# Nanobody variants against a Streptomyces recombinase-domain protein

The target was a resolvase/invertase-type recombinase catalytic domain-containing protein from Streptomyces.

Target sequence: MTNQELPLIYGYMRVPRSHTDEELLALERGLQRFAASEGYQYATTFQEFVPGCTGAFGALVAELTRVGGRHVVVPTIDHLALHPLLQVHMLAKLELDAGAEVFEVVES

Starting nanobody, numbered sequentially: QVQLVESGGALVQPGGSLRLSCAASGFTVSTASMRWYRQAPGKEREWVAGINSGNGYTSYEDSVKGRFTISRDDARNTVYLQMNSLKPEDTAVYYCAARLPREGAIFLKKKYWGQGTQVTVSS

In silico complex, binder last:
């Protein structure tokens, strides 16, 4: 029988300065649990530490483009951006530039 | 209005076969990622099989590979799960799910669920 690999999923999360290491790990483990329960192979987490920056998001888009990745998970959509128009912009970049869709661990 | 209606669940003996159906309305199944999940008593819901939008690429959880086949009938707007060589551990409520855009947010998707169909494998 031909072996079928599980599709890869990448994590993206913002890490506020106020988060303890334990809170950071809890968020990341939530992403990993989502992947396991939904039939994805968890690849890695891209973490945005600096408020207002999108460096890790840019790296995520580049990696997805490089490997043909199609799946991203965030804790909630607010981790992409707080403003609704910017959320749409970032979702559009993932879809149009990388062909990837976004999953939320906690659907709003 | 999006709806998913599962059917075909039954009581079968080990080694038997069943085909589950998921009839969809409110969207075209070929445009969505369609998936089957199951939930056994006292356990969390787990992913079983999926069929991608467009190209129809299929994937399966390890314990069902070679026994279960997911397929799509675009003319009937229906997704199927053919289950062969059934085992007692396959006993569960089986759910169909679709990921579709939210209203008003074309790039943000969410999962829509059917109500489930009971499969019981017992000697």
């Amino acid at each position: 029988m031909t072996n079928q690999e599980l599709p890869l999923i990448y994590g993206y999360m913002r890490v506020p300065r106020s988060h303890t290491d334990e809170e950071l790990l809890a968020l990341e483990r939530g992403l990993q649990r989502f992947a396991a329960s939904e039939g994805y192979q968890y690849a890695t987490t891209f973490q945005e530490f600096v408020p207002g920056c999108t460096g890790a998001f840019g790296a995520l888009v580049a990696e997805l483009t490089r490997v043909g990745g199609r799946h991203v998970v965030v804790p909630t959509i607010d981790h992409l951006a707080l403003h609704p128009l910017l959320q749409v912009h970032m979702l559009a970049k993932l879809e149009l530039d990388a062909g990837a869709e976004v999953f939320e661990v906690v659907e709003s | 209005q999006v709806q998913l209606v599962e059917s075909g669940g039954a009581l079968v003996q080990p080694g038997g076969s069943l085909r589950l159906s998921c009839a969809a309305s409110g969207f075209t199944v070929s445009t969505a990622s369609m998936r089957w999940y199951r939930q056994a008593p006292g356990k969390e819901r787990e992913w079983v099989a999926g069929i991608n939008s467009g190209n129809g690429y299929t994937s399966y959880e390890d314990s069902v590979k070679g026994r279960f086949t997911i397929s799509r009938d675009d003319a009937r707007n229906t997704v199927y799960l053919q289950m062969n060589s059934l085992k007692p551990e396959d006993t569960a409520v089986y759910y169909c799910a679709a990921r579709l855009p939210r209203e008003g947010a074309i790039f943000l998707k969410k999962k829509y669920w059917g109500q489930g169909t009971q499969v019981t494998v017992s000697s």

All structures and effects came from comparing computed models of the interface, and none was measured.

## R35Y and K110Y

Binder R35, in CDR1, hydrogen-bonded to the backbone of target E38 and lay against target Y40, while K110, in CDR3, grazed target E107. Changing both to tyrosine gave a predicted loss. The mutant could not be placed confidently on the target, so its contacts offered no explanation.

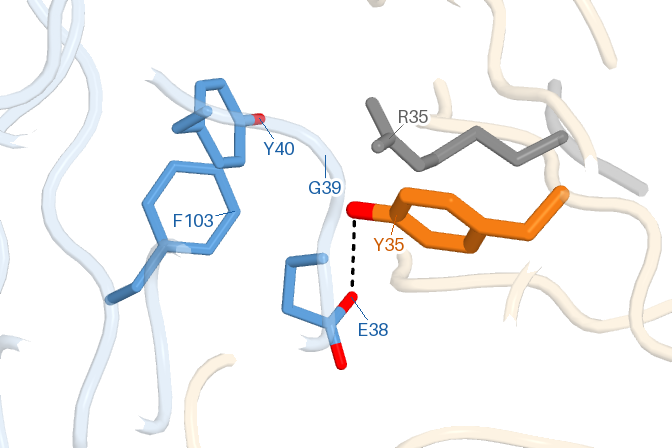
Binder change R35Y near target E38, G39 and Y40, with the old side chain gray, the new one orange and target residues blue. Here and below, any dashes link polar atoms that lie close in one sampled model; the text counts only contacts that most of the models share.

## R99P and R102S

In CDR3, R99 formed a salt bridge with target E101, hydrogen-bonded to the V102 backbone and touched F103. Binder R102 paired with target E104 and hydrogen-bonded to S108. Proline and serine at these positions brought a predicted loss, and the start remained the working design. No reliable pose emerged, though removing two charges that faced glutamates may have contributed.

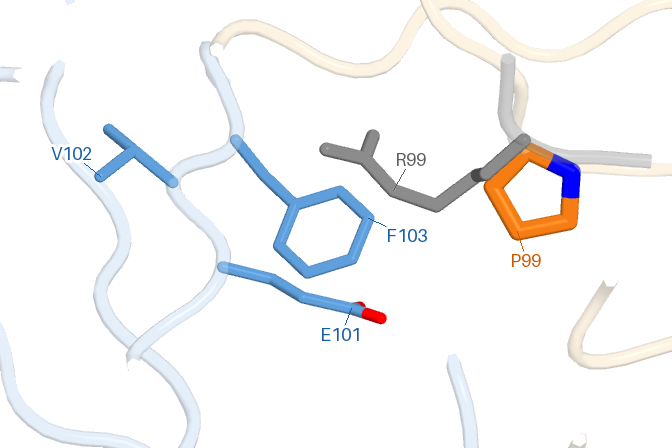
Binder change R99P beside target E101, V102 and F103.

## Y57S and R99H

This mutant replaced CDR2 residue Y57, which hydrogen-bonded to target Q4, and R99, which lay along the target's E101–F103 strand. A large predicted gain made it the working design. S57 had no stable contact, whereas H99 hydrogen-bonded to target E101 and rested against both E101 and F103. The compact polar ring probably suited this strand better than arginine, although neither change was tested alone.

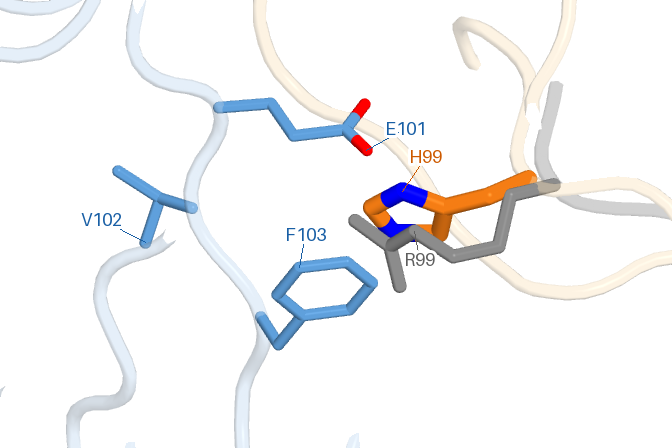
Binder change R99H beside target E101, V102 and F103.

## S53R and N55R

Arginine replaced two CDR2 residues: S53, which hydrogen-bonded to target R70, and N55, which had no consistent partner. The result was a predicted gain, and both changes were kept. R53 formed a salt bridge with target E95 and a hydrogen bond to the G99 backbone. R55 remained unengaged, making the longer reach of R53 the likelier cause.

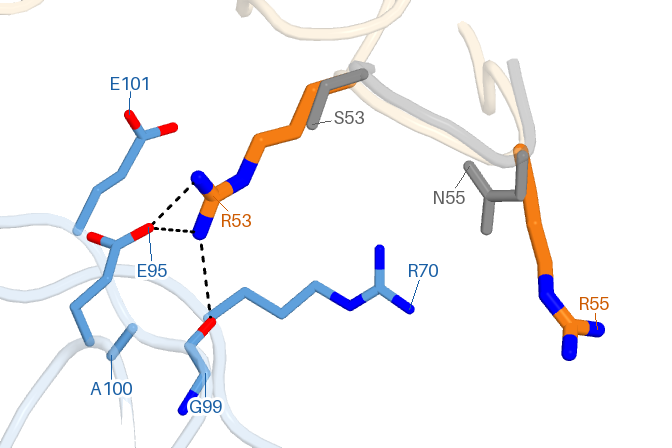
Binder changes S53R and N55R with target R70, E95 and G99.

## R53H and H99Y

These changes replaced R53, the partner of target E95 and G99, and H99, which sat against target E101 and F103. The predicted loss was large. The binder shifted, H53 only brushed target E101, and Y99 still touched F103 but hydrogen-bonded to E38 instead. Binder K109 also lost a salt bridge to target E95, and hydrogen bonds to the target's C-terminal backbone disappeared. Shortening one side chain while enlarging the other apparently unsettled the wider interface.

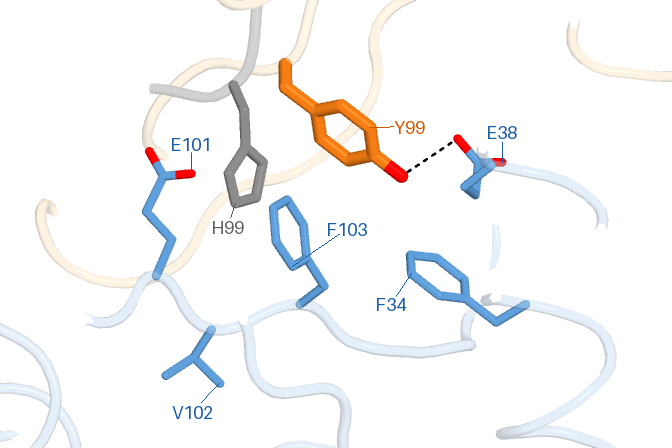
Binder change H99Y among target E38, E101 and F103.

## H99Y and K109Y

Tyrosine replaced H99, at target E101 and F103, and CDR3 residue K109, which bridged target E95 and E101. A large predicted loss followed. Y99 again turned to target E38, while Y109 hydrogen-bonded to E95 and lay along the E101–F103 strand. These contacts, and a new salt bridge from binder R53 to target E101, seemingly could not replace the lysine's charge and the histidine's fit.

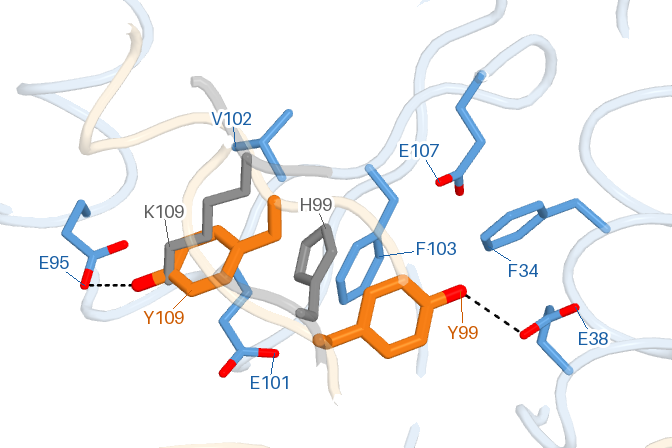
Binder changes K109Y and H99Y with target E38, E95, E101 and F103.

## R35Y and F107Y

R35 now formed a salt bridge with target E38 alongside its earlier contacts, and CDR3 residue F107 nestled against L91, A92, E95 and L96 on a target helix. Converting both to tyrosine produced a large predicted loss, with no dependable pose. An added hydroxyl may have been unwelcome on this mostly nonpolar patch, but R35Y could equally have been responsible.

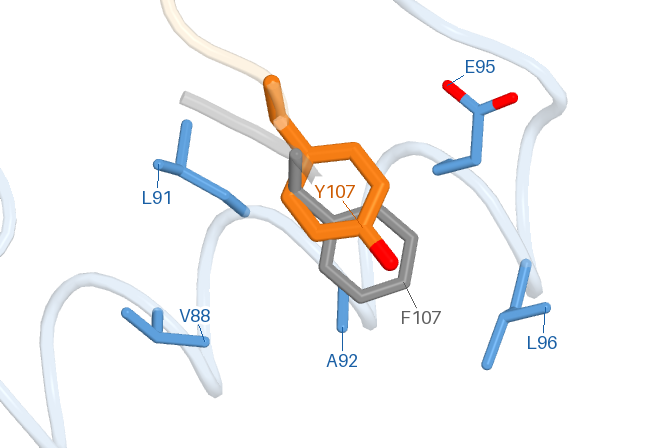
Binder change F107Y by target L91, A92, E95 and L96.

## N52F and H99F

Phenylalanine replaced CDR2 residue N52, which skimmed target P7 and H71, and H99, the hydrogen-bond partner of target E101. The mutant showed a large predicted loss. F52 lay against target R70 and H71, and F99 touched E101 and F103 without the hydrogen bond. Although binder S33 gained a bond to E101, the result suggested that position 99 needed more than a ring.

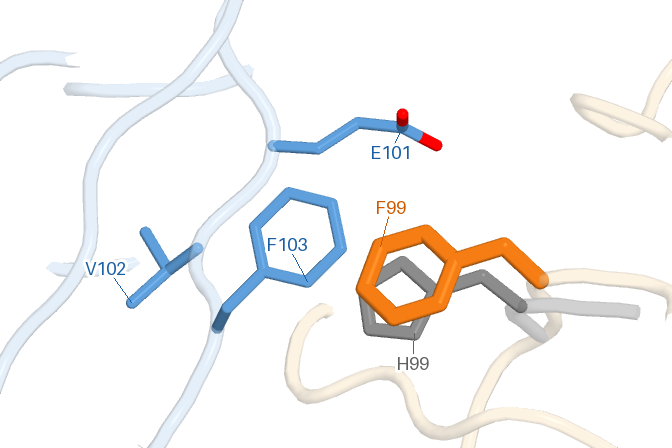
Binder change H99F beside target E101, V102 and F103.

## R35S and L108T

Small polar residues replaced R35, which engaged target E38 and Y40, and CDR3 residue L108, which touched target I77 and L91. The prediction was essentially unchanged, and the working design was retained. S35 made no lasting contact, T108 scarcely reached target L91, and binder S33 gained a hydrogen bond to target E101. The contacts did not readily explain this tolerance.

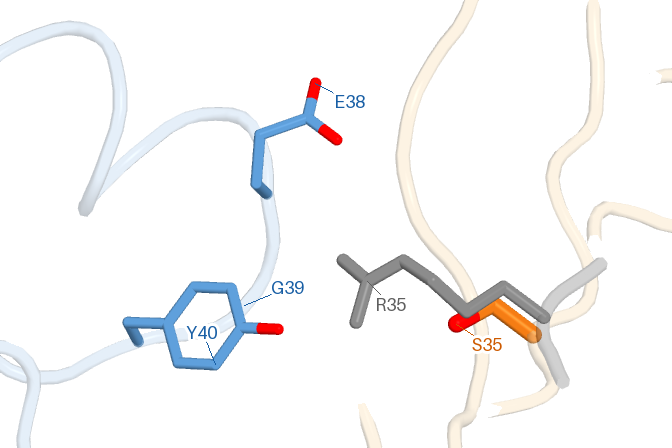
Binder change R35S near target E38, G39 and Y40.

## N52E and S57Y

In CDR2, N52 had only marginal contact with target P7 and H71, and S57 had no steady partner. Introducing glutamate and restoring tyrosine yielded a predicted gain, and both were carried forward. E52 formed a salt bridge with target R70 and touched H71, while Y57 hydrogen-bonded to the target's E5 backbone and rested on P7. Binder R55 also came against R70. Charge pairing and added packing plausibly both helped.

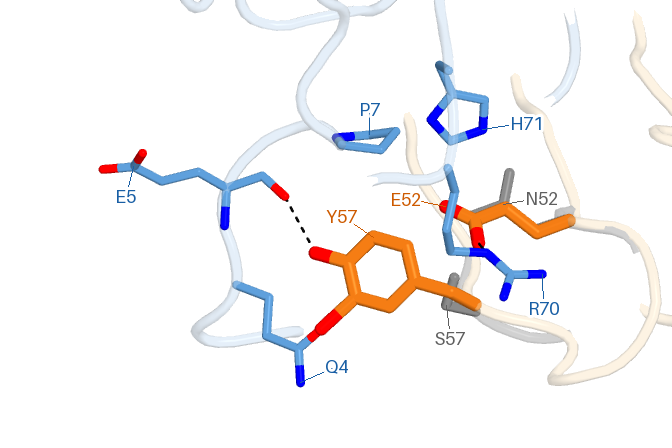
Binder changes N52E and S57Y with target E5, P7, R70 and H71.

## E52F and R55D

Both changes adjoined target R70, which paired with binder E52 and touched the like-charged R55. Together they caused a predicted loss. F52 contacted target P7, R70 and H71, and D55 took over the salt bridge. The acid may have been better placed at position 52, since relieving the apparent repulsion brought no net benefit.

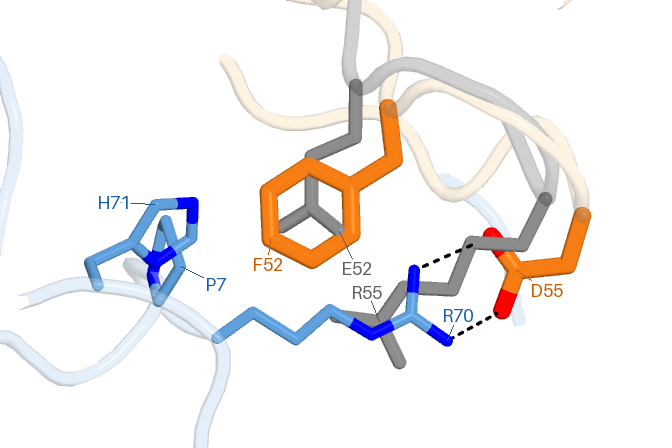
Binder changes E52F and R55D with target P7, R70 and H71.

## R53F and R102Y

Aromatic residues replaced R53 and R102, the salt-bridge partners of target E95 and E104, respectively. This too was a predicted loss. F53 kept a backbone hydrogen bond to target R70 and lay against R70 and E101, while Y102 retained the contacts with target S108. Both salt bridges were gone, which likely outweighed the added packing.

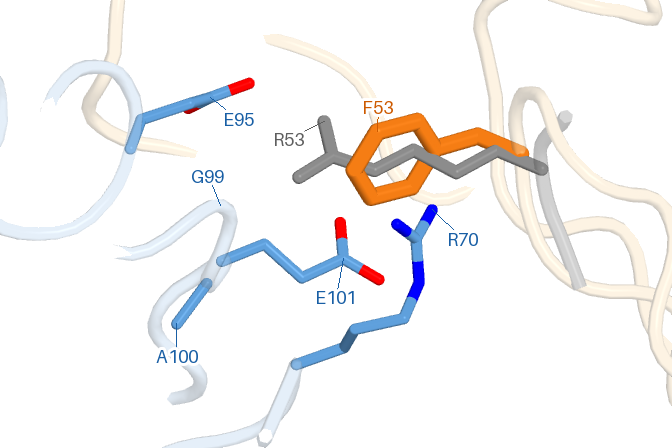
Binder change R53F among target R70, E95 and E101.

## R35L and R102K

Leucine replaced R35, which bonded to target E38 and Y40, and lysine replaced R102, which engaged target E104 and S108. The pair incurred a large predicted loss. L35 hardly reached E38, and K102 kept the E104 salt bridge but released S108. Several CDR2 contacts also vanished. Because serine had been tolerated at position 35, the cause may have been a nonpolar group near E38, lysine's more limited hydrogen bonding, or both.

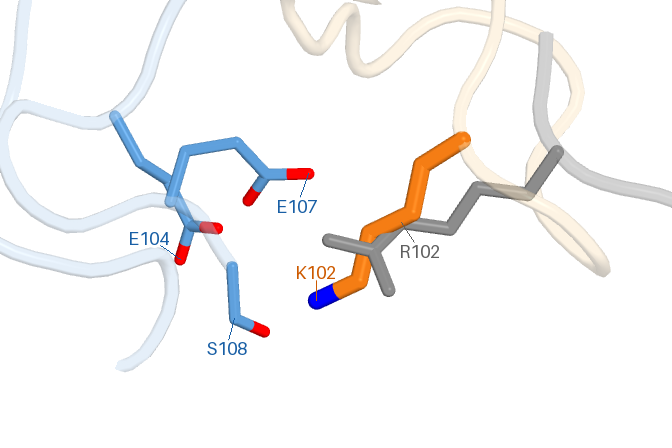
Binder change R102K by target E104, E107 and S108.

## K110S and K111H

Late in CDR3, K110 lightly touched target E107, while K111 paired with target E38 and hydrogen-bonded through its backbone to E107. Serine and histidine gave no appreciable predicted gain or loss and were not adopted. S110 stayed peripheral, and H111 traded the salt bridge for contact with target F103 and another hydrogen bond to E107. Binder H99 lost its packing against target E101. These effects appeared to cancel.

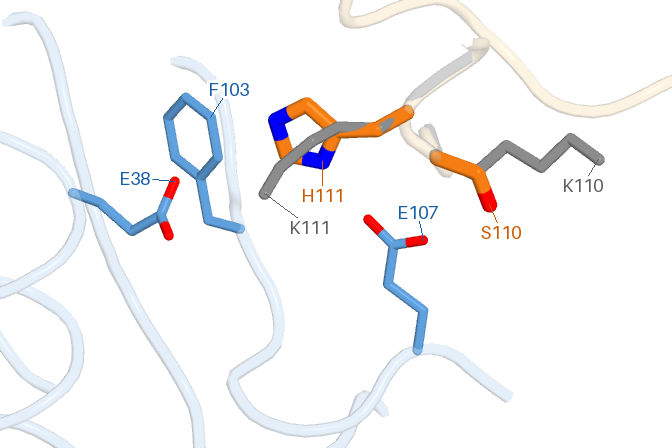
Binder changes K111H and K110S with target E38, F103 and E107.

## K109N and K111H

This mutant removed the charges of K109, which faced target E95 and E101, and K111, which faced target E38. The predicted effect was neutral, so the working design stood. N109 made only glancing contacts, while H111 again engaged target F103 and E107, and binder R102 added a hydrogen bond to target S108. These additions may have offset the missing salt bridges.

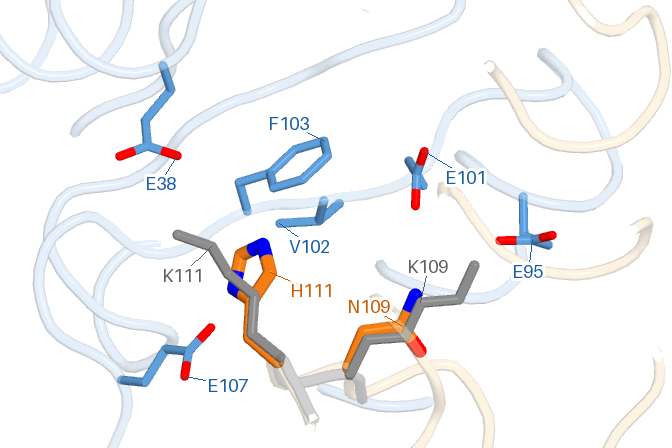
Binder changes K111H and K109N with target E38, E95, E101, F103 and E107.

## S33Y and K110Y

Tyrosine replaced CDR1 residue S33 and CDR3 residue K110, which just reached target E101 and E107, respectively. The outcome was a large predicted loss. Y33 touched target H71 and F103 and hydrogen-bonded to E101, while Y110 found no stable partner. The binder shifted, and E52 and R53 lost their salt bridges to target R70 and E95. Bulk at position 33 probably displaced CDR2.

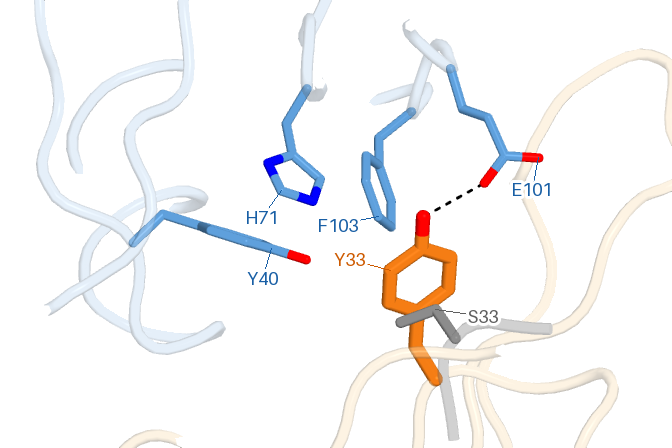
Binder change S33Y among target Y40, H71, E101 and F103.

## N52E, S53R, N55R and R99H together

The best-ranked variant carried these four changes and the original Y57. It showed a large predicted gain over the start and a confidently modelled interface.

Final sequence: QVQLVESGGALVQPGGSLRLSCAASGFTVSTASMRWYRQAPGKEREWVAGIERGRGYTSYEDSVKGRFTISRDDARNTVYLQMNSLKPEDTAVYYCAAHLPREGAIFLKKKYWGQGTQVTVSS

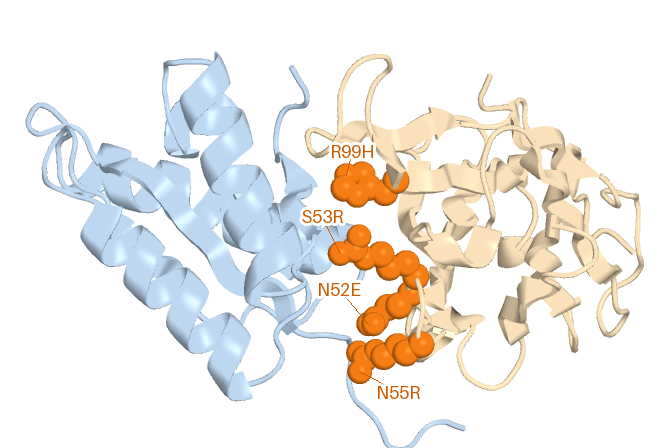
The final complex, with the target pale blue, the binder pale orange and side chains that differ from the start as orange spheres.

The predictions favored a compact, hydrogen-bonding histidine at binder position 99, against target E101 and F103. They also favored matched charges, with binder E52 facing target R70, and arginines at 53 and 102 facing target E95 and E104. Binder Y57 rested on target P7, and F107 covered the helix around target L91. Framework residues Y37 and W47 contacted the region around target E38 but were never varied.

Binder positions 35 and 108–111 tolerated certain small or polar replacements, even at the cost of salt bridges. The predictions disfavored mutants with tyrosine at 33, 35, 107, 109 or 110, leucine at 35, phenylalanine at 52, or proline or a larger ring at 99, as well as those giving up R53 or R102. Because changes were always paired, these preferences for individual positions remained inferences.